Designing a small binder for the reductase component of p-hydroxyphenylacetate 3-hydroxylase

How does a small protein grip a surface that mixes oily side chains with charges and polar backbone? Covering the oily parts releases water, but every polar group buried along the way needs a new partner. That is the problem posed by this site on the reductase component of p-hydroxyphenylacetate 3-hydroxylase.

Target sequence: MDTALPHDFVPDAENTRALRDAFGRFATGVTIVTTGSDTGGVAITANSFSSVSLDPPMVMWALAEDSNRYQAFKDAQHYAIHILRADQQDLAWKVVRDGTALNDLDLATNAHGVPLLSGCLARFECRQNAVYPGGDHKIILGEVLRAEIGTPGDALTFYCGNMGTL

Starting binder, 79 residues: GGYSPNFDFGEAIQDDVRNLNKQGAFSKKQFEELMYYIKKALYYKKKGDQKKFEYYKDKFFDVYFKYMKEYRARLAAQQ

Computed backbone of the complex, before any changes:
Amino acid sequence: MDTALPHDFVPDAENTRALRDAFGRFATGVTIVTTGSDTGGVAITANSFSSVSLDPPMVMWALAEDSNRYQAFKDAQHYAIHILRADQQDLAWKVVRDGTALNDLDLATNAHGVPLLSGCLARFECRQNAVYPGGDHKIILGEVLRAEIGTPGDALTFYCGNMGTL
Amino acid sequence: GGYSPNFDFGEAIQDDVRNLNKQGAFSKKQFEELMYYIKKALYYKKKGDQKKFEYYKDKFFDVYFKYMKEYRARLAAQQ
């Protein structure tokens, strides 16, 4: 679908697919974001991650308001963002299916009770700095408290609606 | 789930299934079943029926992970 002839349009409720296609022309990595809960933890797969600042160290991601995991993350004071390897595509889909999918893995947690995946390309342990409205999403700005650079490897990507490998 | 503006269950998973099918991961019947569940899930997502969307999404992943386990076992046996 993203191979159609060039065209332009005014975004509206009738053409949200076209807008999604246009957004998809920006290649991204794929992340899993985790936070702790009374019942073990919640995870969400996202491709809206961006670095924001080096001083102070800050990152952001967008949280859909219609997600069944919205309540777990909107006020989460601590969370972790994991940049995925290409060979973690199935894990990304398992989390899409079930936000508690990681709880069976007995993951280590940090001092704030946040579950931590190992074996990712990178991990950012964050404290919520601010939450901004962004239409049907919230923009979550976080201060990076600790970062890990993992073993080098191929990245899991999202481009033109496809997960792929870089 | 729409957890990012341009990443969701619909488009990404459909392309994954089509690519795997080209690689021989699924029988014709299995591929048709996978696409049926995706299409049903997306139909109810568009209608705003969250309960049925989740039902068909869950049915999809039940068979998807089962068939992928079988496919990976066949690939390992070819070694």

Every structure and every verdict on binding here comes from computation, not experiment. Each mutant is made from the incumbent, the best design so far, and compared with it. Swaps are always in the binder.

1. Q: Binder Asn6 hydrogen-bonds to the target's Phe23 backbone and Asn47, Phe7 sits among target residues including Trp93 and Phe158, and Phe65 rests on Trp93 and Lys94. What does N6E+F7L+F65R do? A: It is predicted to destabilize the complex severely, and no reliable pose emerges. Losing two rings and adding two charges may all contribute.

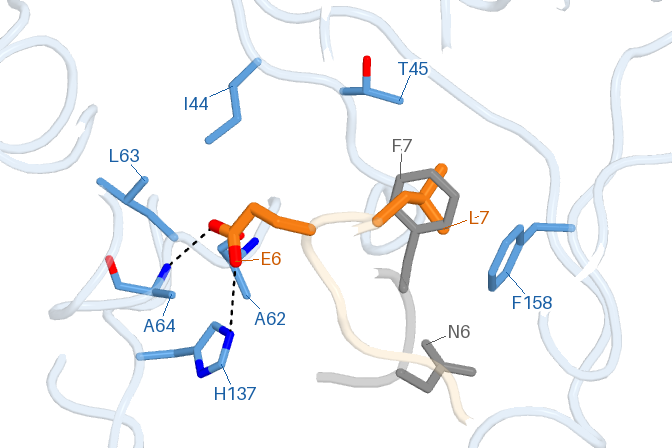
F7L and N6E near target Thr45, Ala62 and Phe158, with old side chains gray, new ones orange and target residues blue. In every panel, a dashed line is a polar contact in that particular model; the discussion ignores those that don't recur across predictions.

2. Q: Binder Phe61 lies against the target's Trp93 and Arg97. Can F61V do the same job? A: The mutant underperforms badly in silico and has no dependable placement. This lone swap suggests that short, branched valine cannot replace a broad ring against tryptophan and arginine.

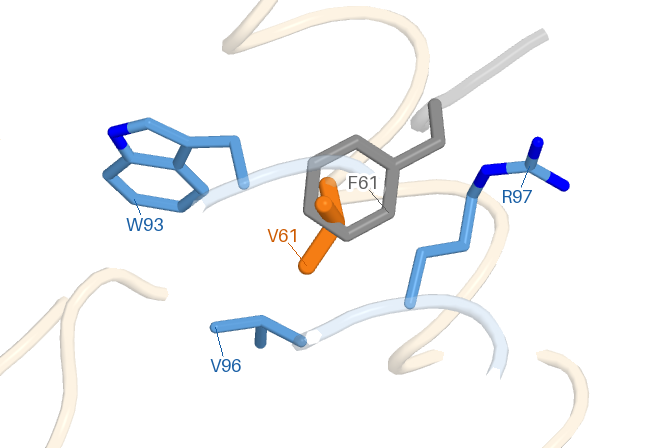
F61V beside target Trp93, Val96 and Arg97.

3. Q: Binder Phe7 and Phe65 both touch target Trp93. How does F7N+F65L fare? A: It is predicted to be damaging, and the pose is uncertain. Polar asparagine seems ill suited to the oily surroundings of position 7, though Leu65 may share the blame.

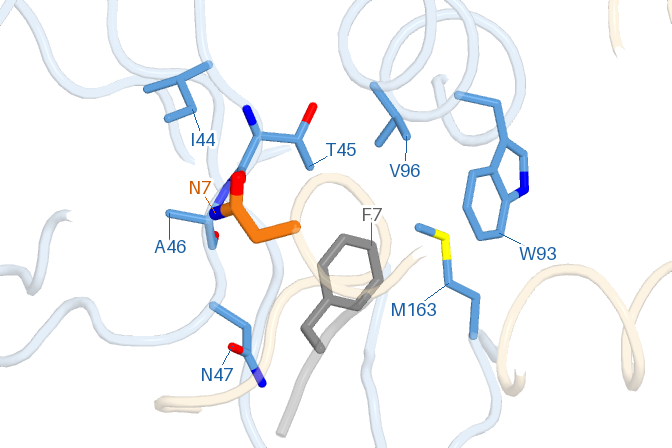
F7N, laid onto the earlier design's pose, near target Thr45, Asn47 and Trp93.

4. Q: Flanking binder Phe7, Ser4 hydrogen-bonds to target Asn47 and Asp8 forms a salt bridge with target Arg20. What comes of S4F+F7I+D8L? A: It underperforms by a wide margin in silico, without a trustworthy pose. Two polar side chains and a ring go at once, so the cause cannot be singled out.

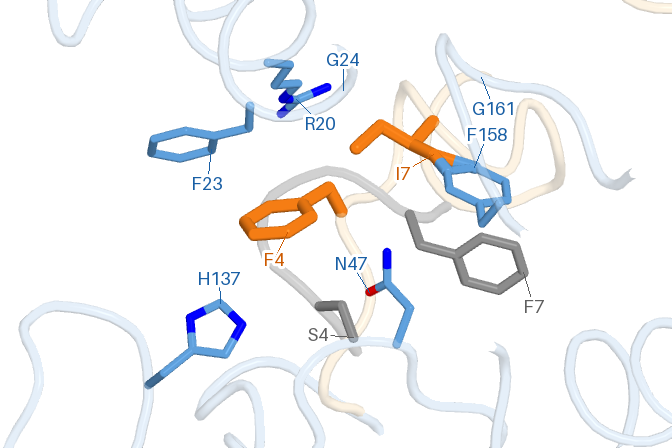
F7I and S4F near target Phe23, Asn47 and Phe158.

5. Q: Binder Asp62 pairs with target Arg97, and Phe65 covers target Trp93 and Lys94. What about D62N+F65M? A: The pair is predicted to be tolerated, with no real change, and the starting design remains the incumbent. The pose shifts, yet Asn62 hydrogen-bonds to Arg97 and Met65 keeps the ring's partners. Each apparently preserves enough of the old chemistry.

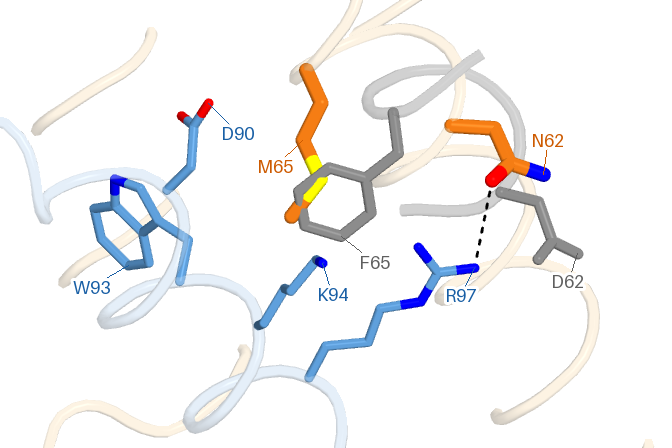
F65M and D62N beside target Trp93, Lys94 and Arg97.

6. Q: Binder Pro5 touches the target's Phe23 and His137, and Ala12 its Trp93 and Phe158. Where does P5F+A12Q lead? A: The mutant is predicted to destabilize the complex. With no credible pose to inspect, crowding at position 5 or an amide among the rings at position 12 are only guesses.

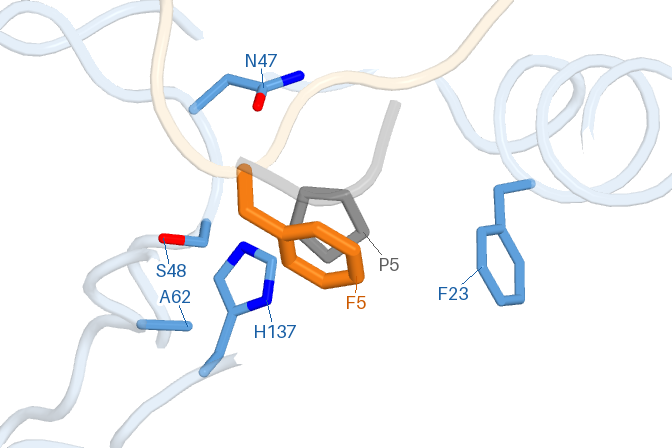
P5F near target Phe23, Asn47 and His137.

7. Q: Binder Gly1 has no lasting partner, while Ala12 meets target Trp93 and Phe158. What is the effect of G1S+A12M? A: It is predicted to be advantageous and becomes the incumbent. Ser1 hydrogen-bonds to target Asp21 and touches Cys160, while Met12 leans on Phe158. The pose shifts, bringing the backbone of binder Pro5 into hydrogen bonds with target Asn47 and Ser48. Either swap could drive this reseating.

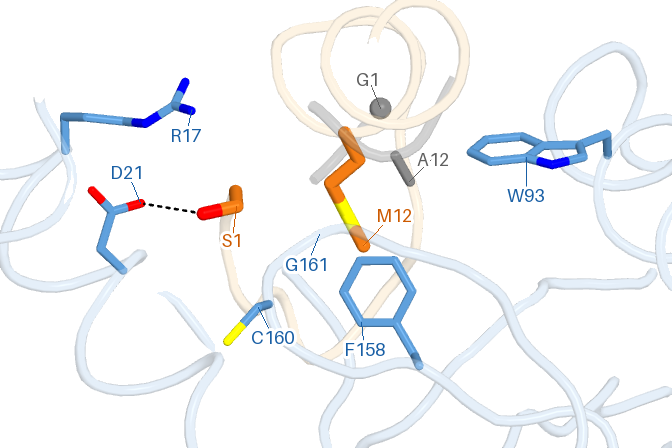
A12M and G1S near target Asp21, Phe158 and Cys160.

8. Q: Besides those backbone bonds, binder Pro5 now nestles against target Ser48, Ala62 and His137. What does P5K change? A: The mutant performs about equally in silico and is not adopted. Lys5 loses the hydrogen bond to Ser48 but keeps the other contacts, its hydrocarbon stem probably standing in for the proline ring.

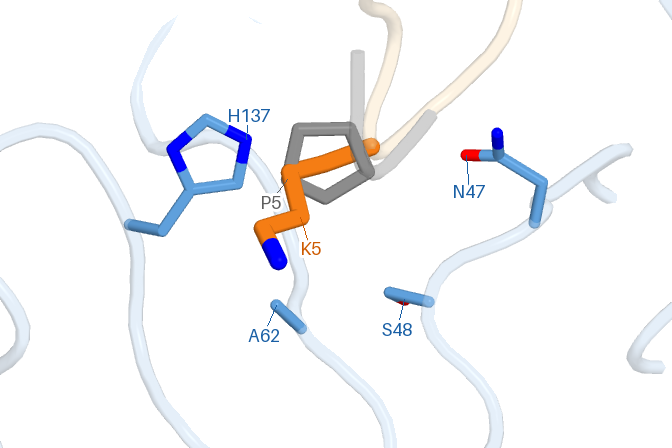
P5K beside target Asn47, Ser48, Ala62 and His137.

9. Q: Binder Asp16, in the first helix, lies against target Trp93. How does D16Y compare? A: It outperforms the incumbent in silico and replaces it. Tyr16 contacts target Trp93 and Met163 and hydrogen-bonds to Gln89 and Trp93, while binder Asn19 gains a bond to the target's Cys160 backbone. Tyrosine likely suits this mixed patch by offering both a nonpolar face and a polar tip.

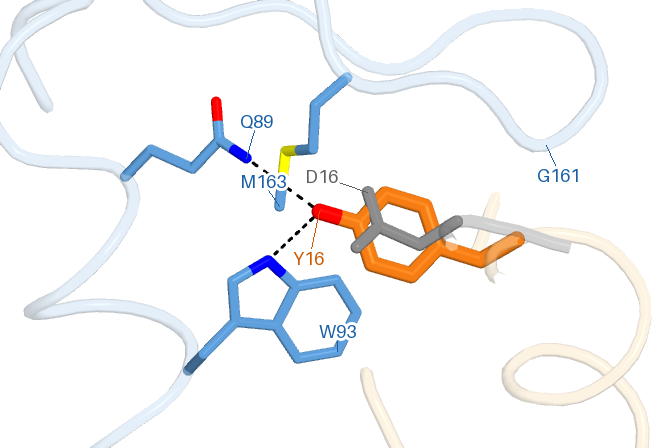
D16Y among target Gln89, Trp93 and Met163.

10. Q: With Tyr16 in place, binder Pro5 still holds the target's Asn47 and Ser48 through its backbone. What does P5K do in this setting? A: The swap is again predicted to be neutral, so proline stays. Lys5 gives up the Ser48 hydrogen bond, while binder Ser4 gains one to target Asn47, perhaps an even trade.

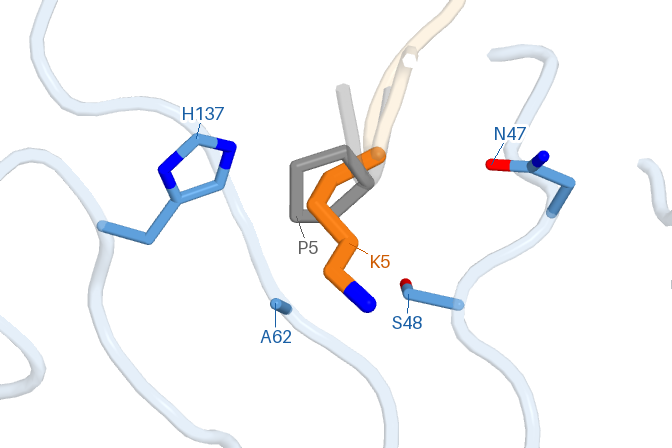
P5K next to target Asn47, Ser48, Ala62 and His137.

11. Q: Binder Phe7 spans target Val30, Thr45, Asn47, Trp93, Phe158 and Met163, and Tyr16 hydrogen-bonds to Gln89 and Trp93. What follows from F7L+Y16D? A: The pair is predicted to be severely damaging. Leu7 no longer reaches Trp93 or Met163, Asp16 merely rests on Trp93, and binder Asn19 loses its bonds to the target backbone. Undoing the tyrosine presumably explains part of the drop, and the smaller leucine may deepen it.

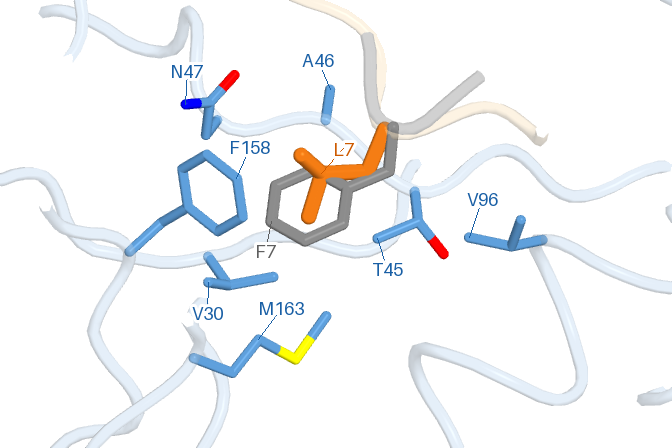
F7L near target Val30, Thr45, Phe158 and Met163.

12. Q: Binder Glu11 pairs with target Arg20, Phe61 covers target Trp93, Val96 and Arg97, and Tyr64 also meets Trp93. How does E11N+F61M+Y64F turn out? A: It underperforms heavily in silico. Asn11 only grazes Arg20 and Met61 retains just Arg97, although Phe64 stays on Trp93. Binder Phe7 and Tyr16 also loosen their hold on Trp93. As with F61V, removing the ring is a plausible cause, though here it is not isolated.

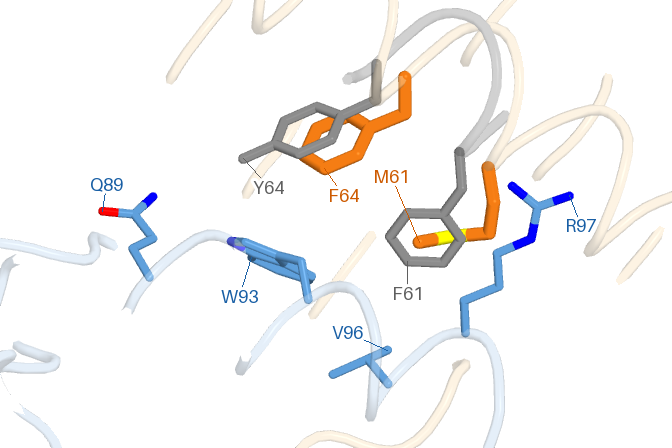
F61M and Y64F beside target Trp93, Val96 and Arg97.

13. Q: Binder Pro5 sits by target Asn47 and Ser48, Asp8 lies near the like-charged target Asp66, and Gly10 has no regular partner. What does P5K+D8E+G10D yield? A: It is predicted to stabilize the complex, and all three swaps enter the incumbent. Lys5 behaves as before, Glu8 hydrogen-bonds to target Ser67, and Asp10 finds no partner. The longer acid may ease the repulsion from Asp66. Since P5K alone is neutral, the gain probably involves the other swaps, but neither is tested alone.

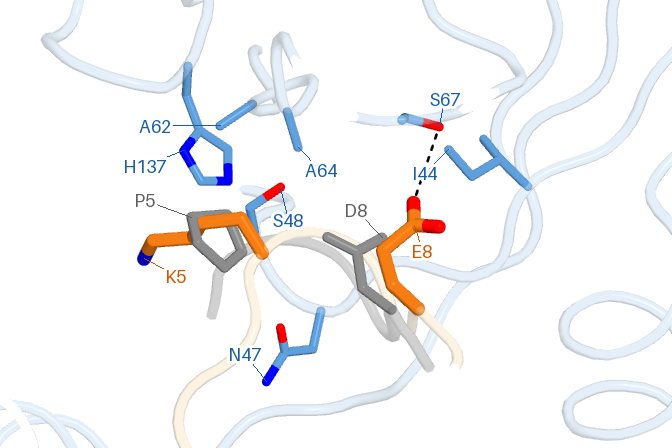
P5K and D8E near target Asn47, Ser67 and His137.

14. Q: Binder Asn6 now hydrogen-bonds to the backbone of target Ala62 and Ala64, and Lys57 to that of target Arg97. What happens with N6W+K57Y? A: The mutant is predicted to destabilize the complex sharply. The pose shifts and Trp6 lands on target Phe158, while Tyr57 bonds to the backbone of Val96 and Arg97. A bulky indole probably cannot replace the small amide's bonds, although Tyr57 cannot be cleared.

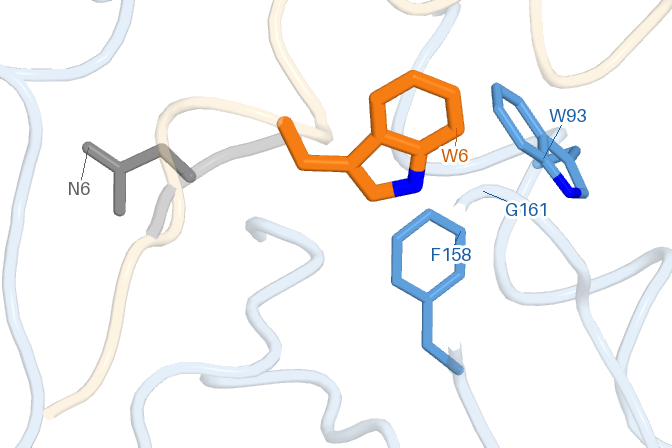
N6W, with the old binder laid onto the new pose, near target Trp93, Phe158 and Gly161.

15. Q: Binder Phe7, Tyr16 and Phe65 all press on target Trp93. What does exchanging aromatics in F7W+Y16F+F65Y do? A: It is predicted to be very damaging. Trp7 loses target Ala46 and Asn47, Phe16 lacks the hydroxyl that bonds to Gln89 and Trp93, and Tyr65 only brushes the target. Ring size and hydroxyl placement seem to matter, in unknown proportions.

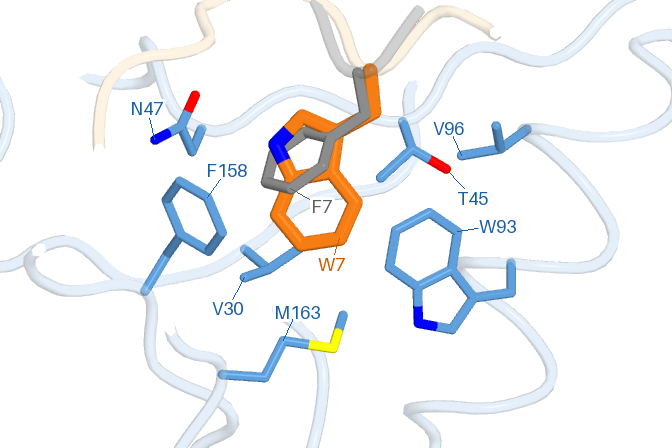
F7W among target Val30, Thr45, Trp93 and Phe158.

16. Q: Binder Phe9 skims target Val96, and Arg72 forms a salt bridge with target Asp90. How does F9L+R72G perform? A: It underperforms in silico. Neither new residue holds a contact, and binder Phe7 slips off target Trp93. The lost salt bridge is a likely cost, and glycine may also loosen the helix, but F9L could contribute.

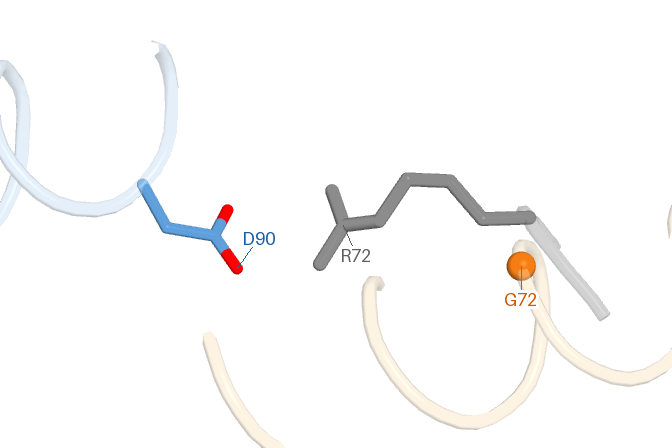
R72G near target Asp90.

17. Q: Binder Leu34, in the second helix, makes no sustained contact with the target. What does L34Q bring? A: It is predicted to be tolerated, with essentially no change, and is not kept. Gln34 also stays clear of the target, which probably explains the indifference.

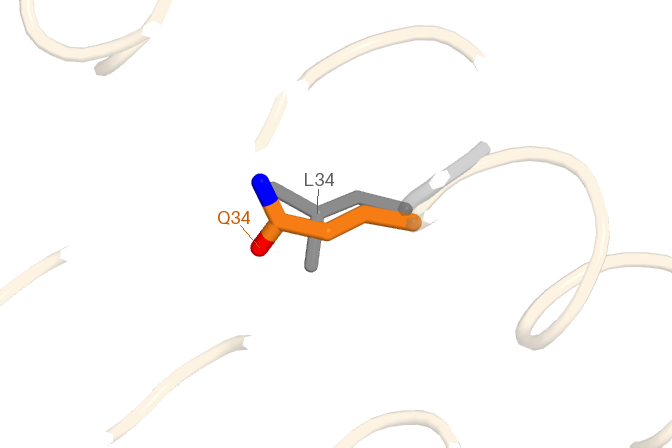
L34Q, with no target residue close enough to be drawn.

18. Q: Binder Ser1 meets target Arg17 and Asp21, Tyr3 lies on target Arg20 and Phe23, and Asp58 pairs with target Arg97. What results from S1K+Y3R+D58Q? A: The mutant is predicted to destabilize the complex. Arg3 finds a salt bridge with target Asp136, but Lys1 hardly reaches target Thr16, Gln58 scarcely meets Arg97, and binder Asp62 loses its bridge to Arg97 too. The new ion pair apparently fails to repay these losses.

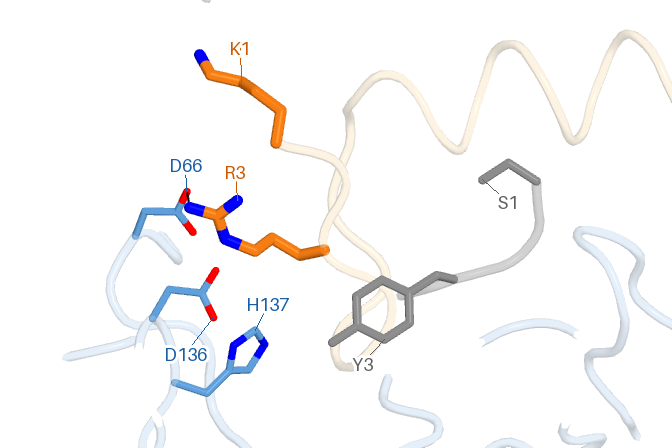
Y3R and S1K, with the old binder laid onto the new pose, near target Asp66, Asp136 and His137.

The best design overall is mutant 13, which carries G1S+P5K+D8E+G10D+A12M+D16Y. It far outperforms the starting design in silico, and its interface is predicted with confidence.

Final sequence: SGYSKNFEFDEMIQDYVRNLNKQGAFSKKQFEELMYYIKKALYYKKKGDQKKFEYYKDKFFDVYFKYMKEYRARLAAQQ

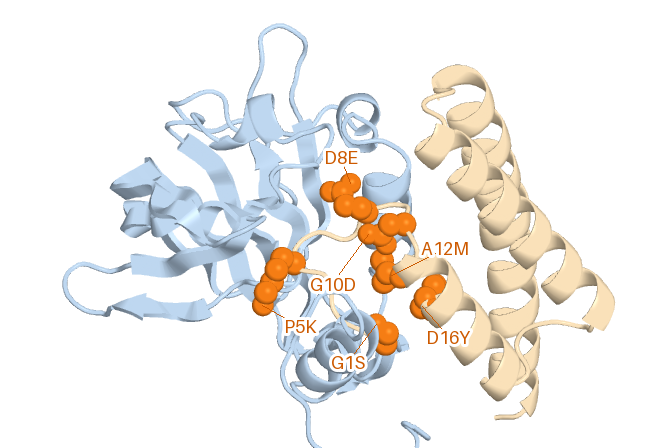
The whole final complex, with the target pale blue, the binder pale orange and side chains that differ from the start as orange spheres.

So what does this target want? The predictions favor a nonpolar collar around its Trp93, built from binder Phe7, Met12, Ile13, Tyr16, Phe61, Tyr64 and Phe65. Single swaps give the clearest evidence: tyrosine over aspartate at 16, and phenylalanine over valine at 61. Every mutant that replaces Phe7 fares worse, though each carries other swaps. Position 65 accepts methionine, at least alongside D62N in the starting design.

The predictions also favor an opening loop that hydrogen-bonds along the target: the binder's backbone to target Thr45 and Asn47, a small amide at position 6 to the backbone of target Ala62 and Ala64, and glutamate at 8 to target Ser67. Position 5 takes proline or lysine. Around the rim, the favored design sets acids at 58 and 62 against target Arg97, and arginine at 72 against target Asp90.

What the predictions suggest avoiding is shrinking or enlarging the ring at 7, removing the ring at 61 or the hydroxyl at 16, crowding position 6, and stripping the rim of its charge pairs. Most of these cautions rest on combined swaps, and all await experiment.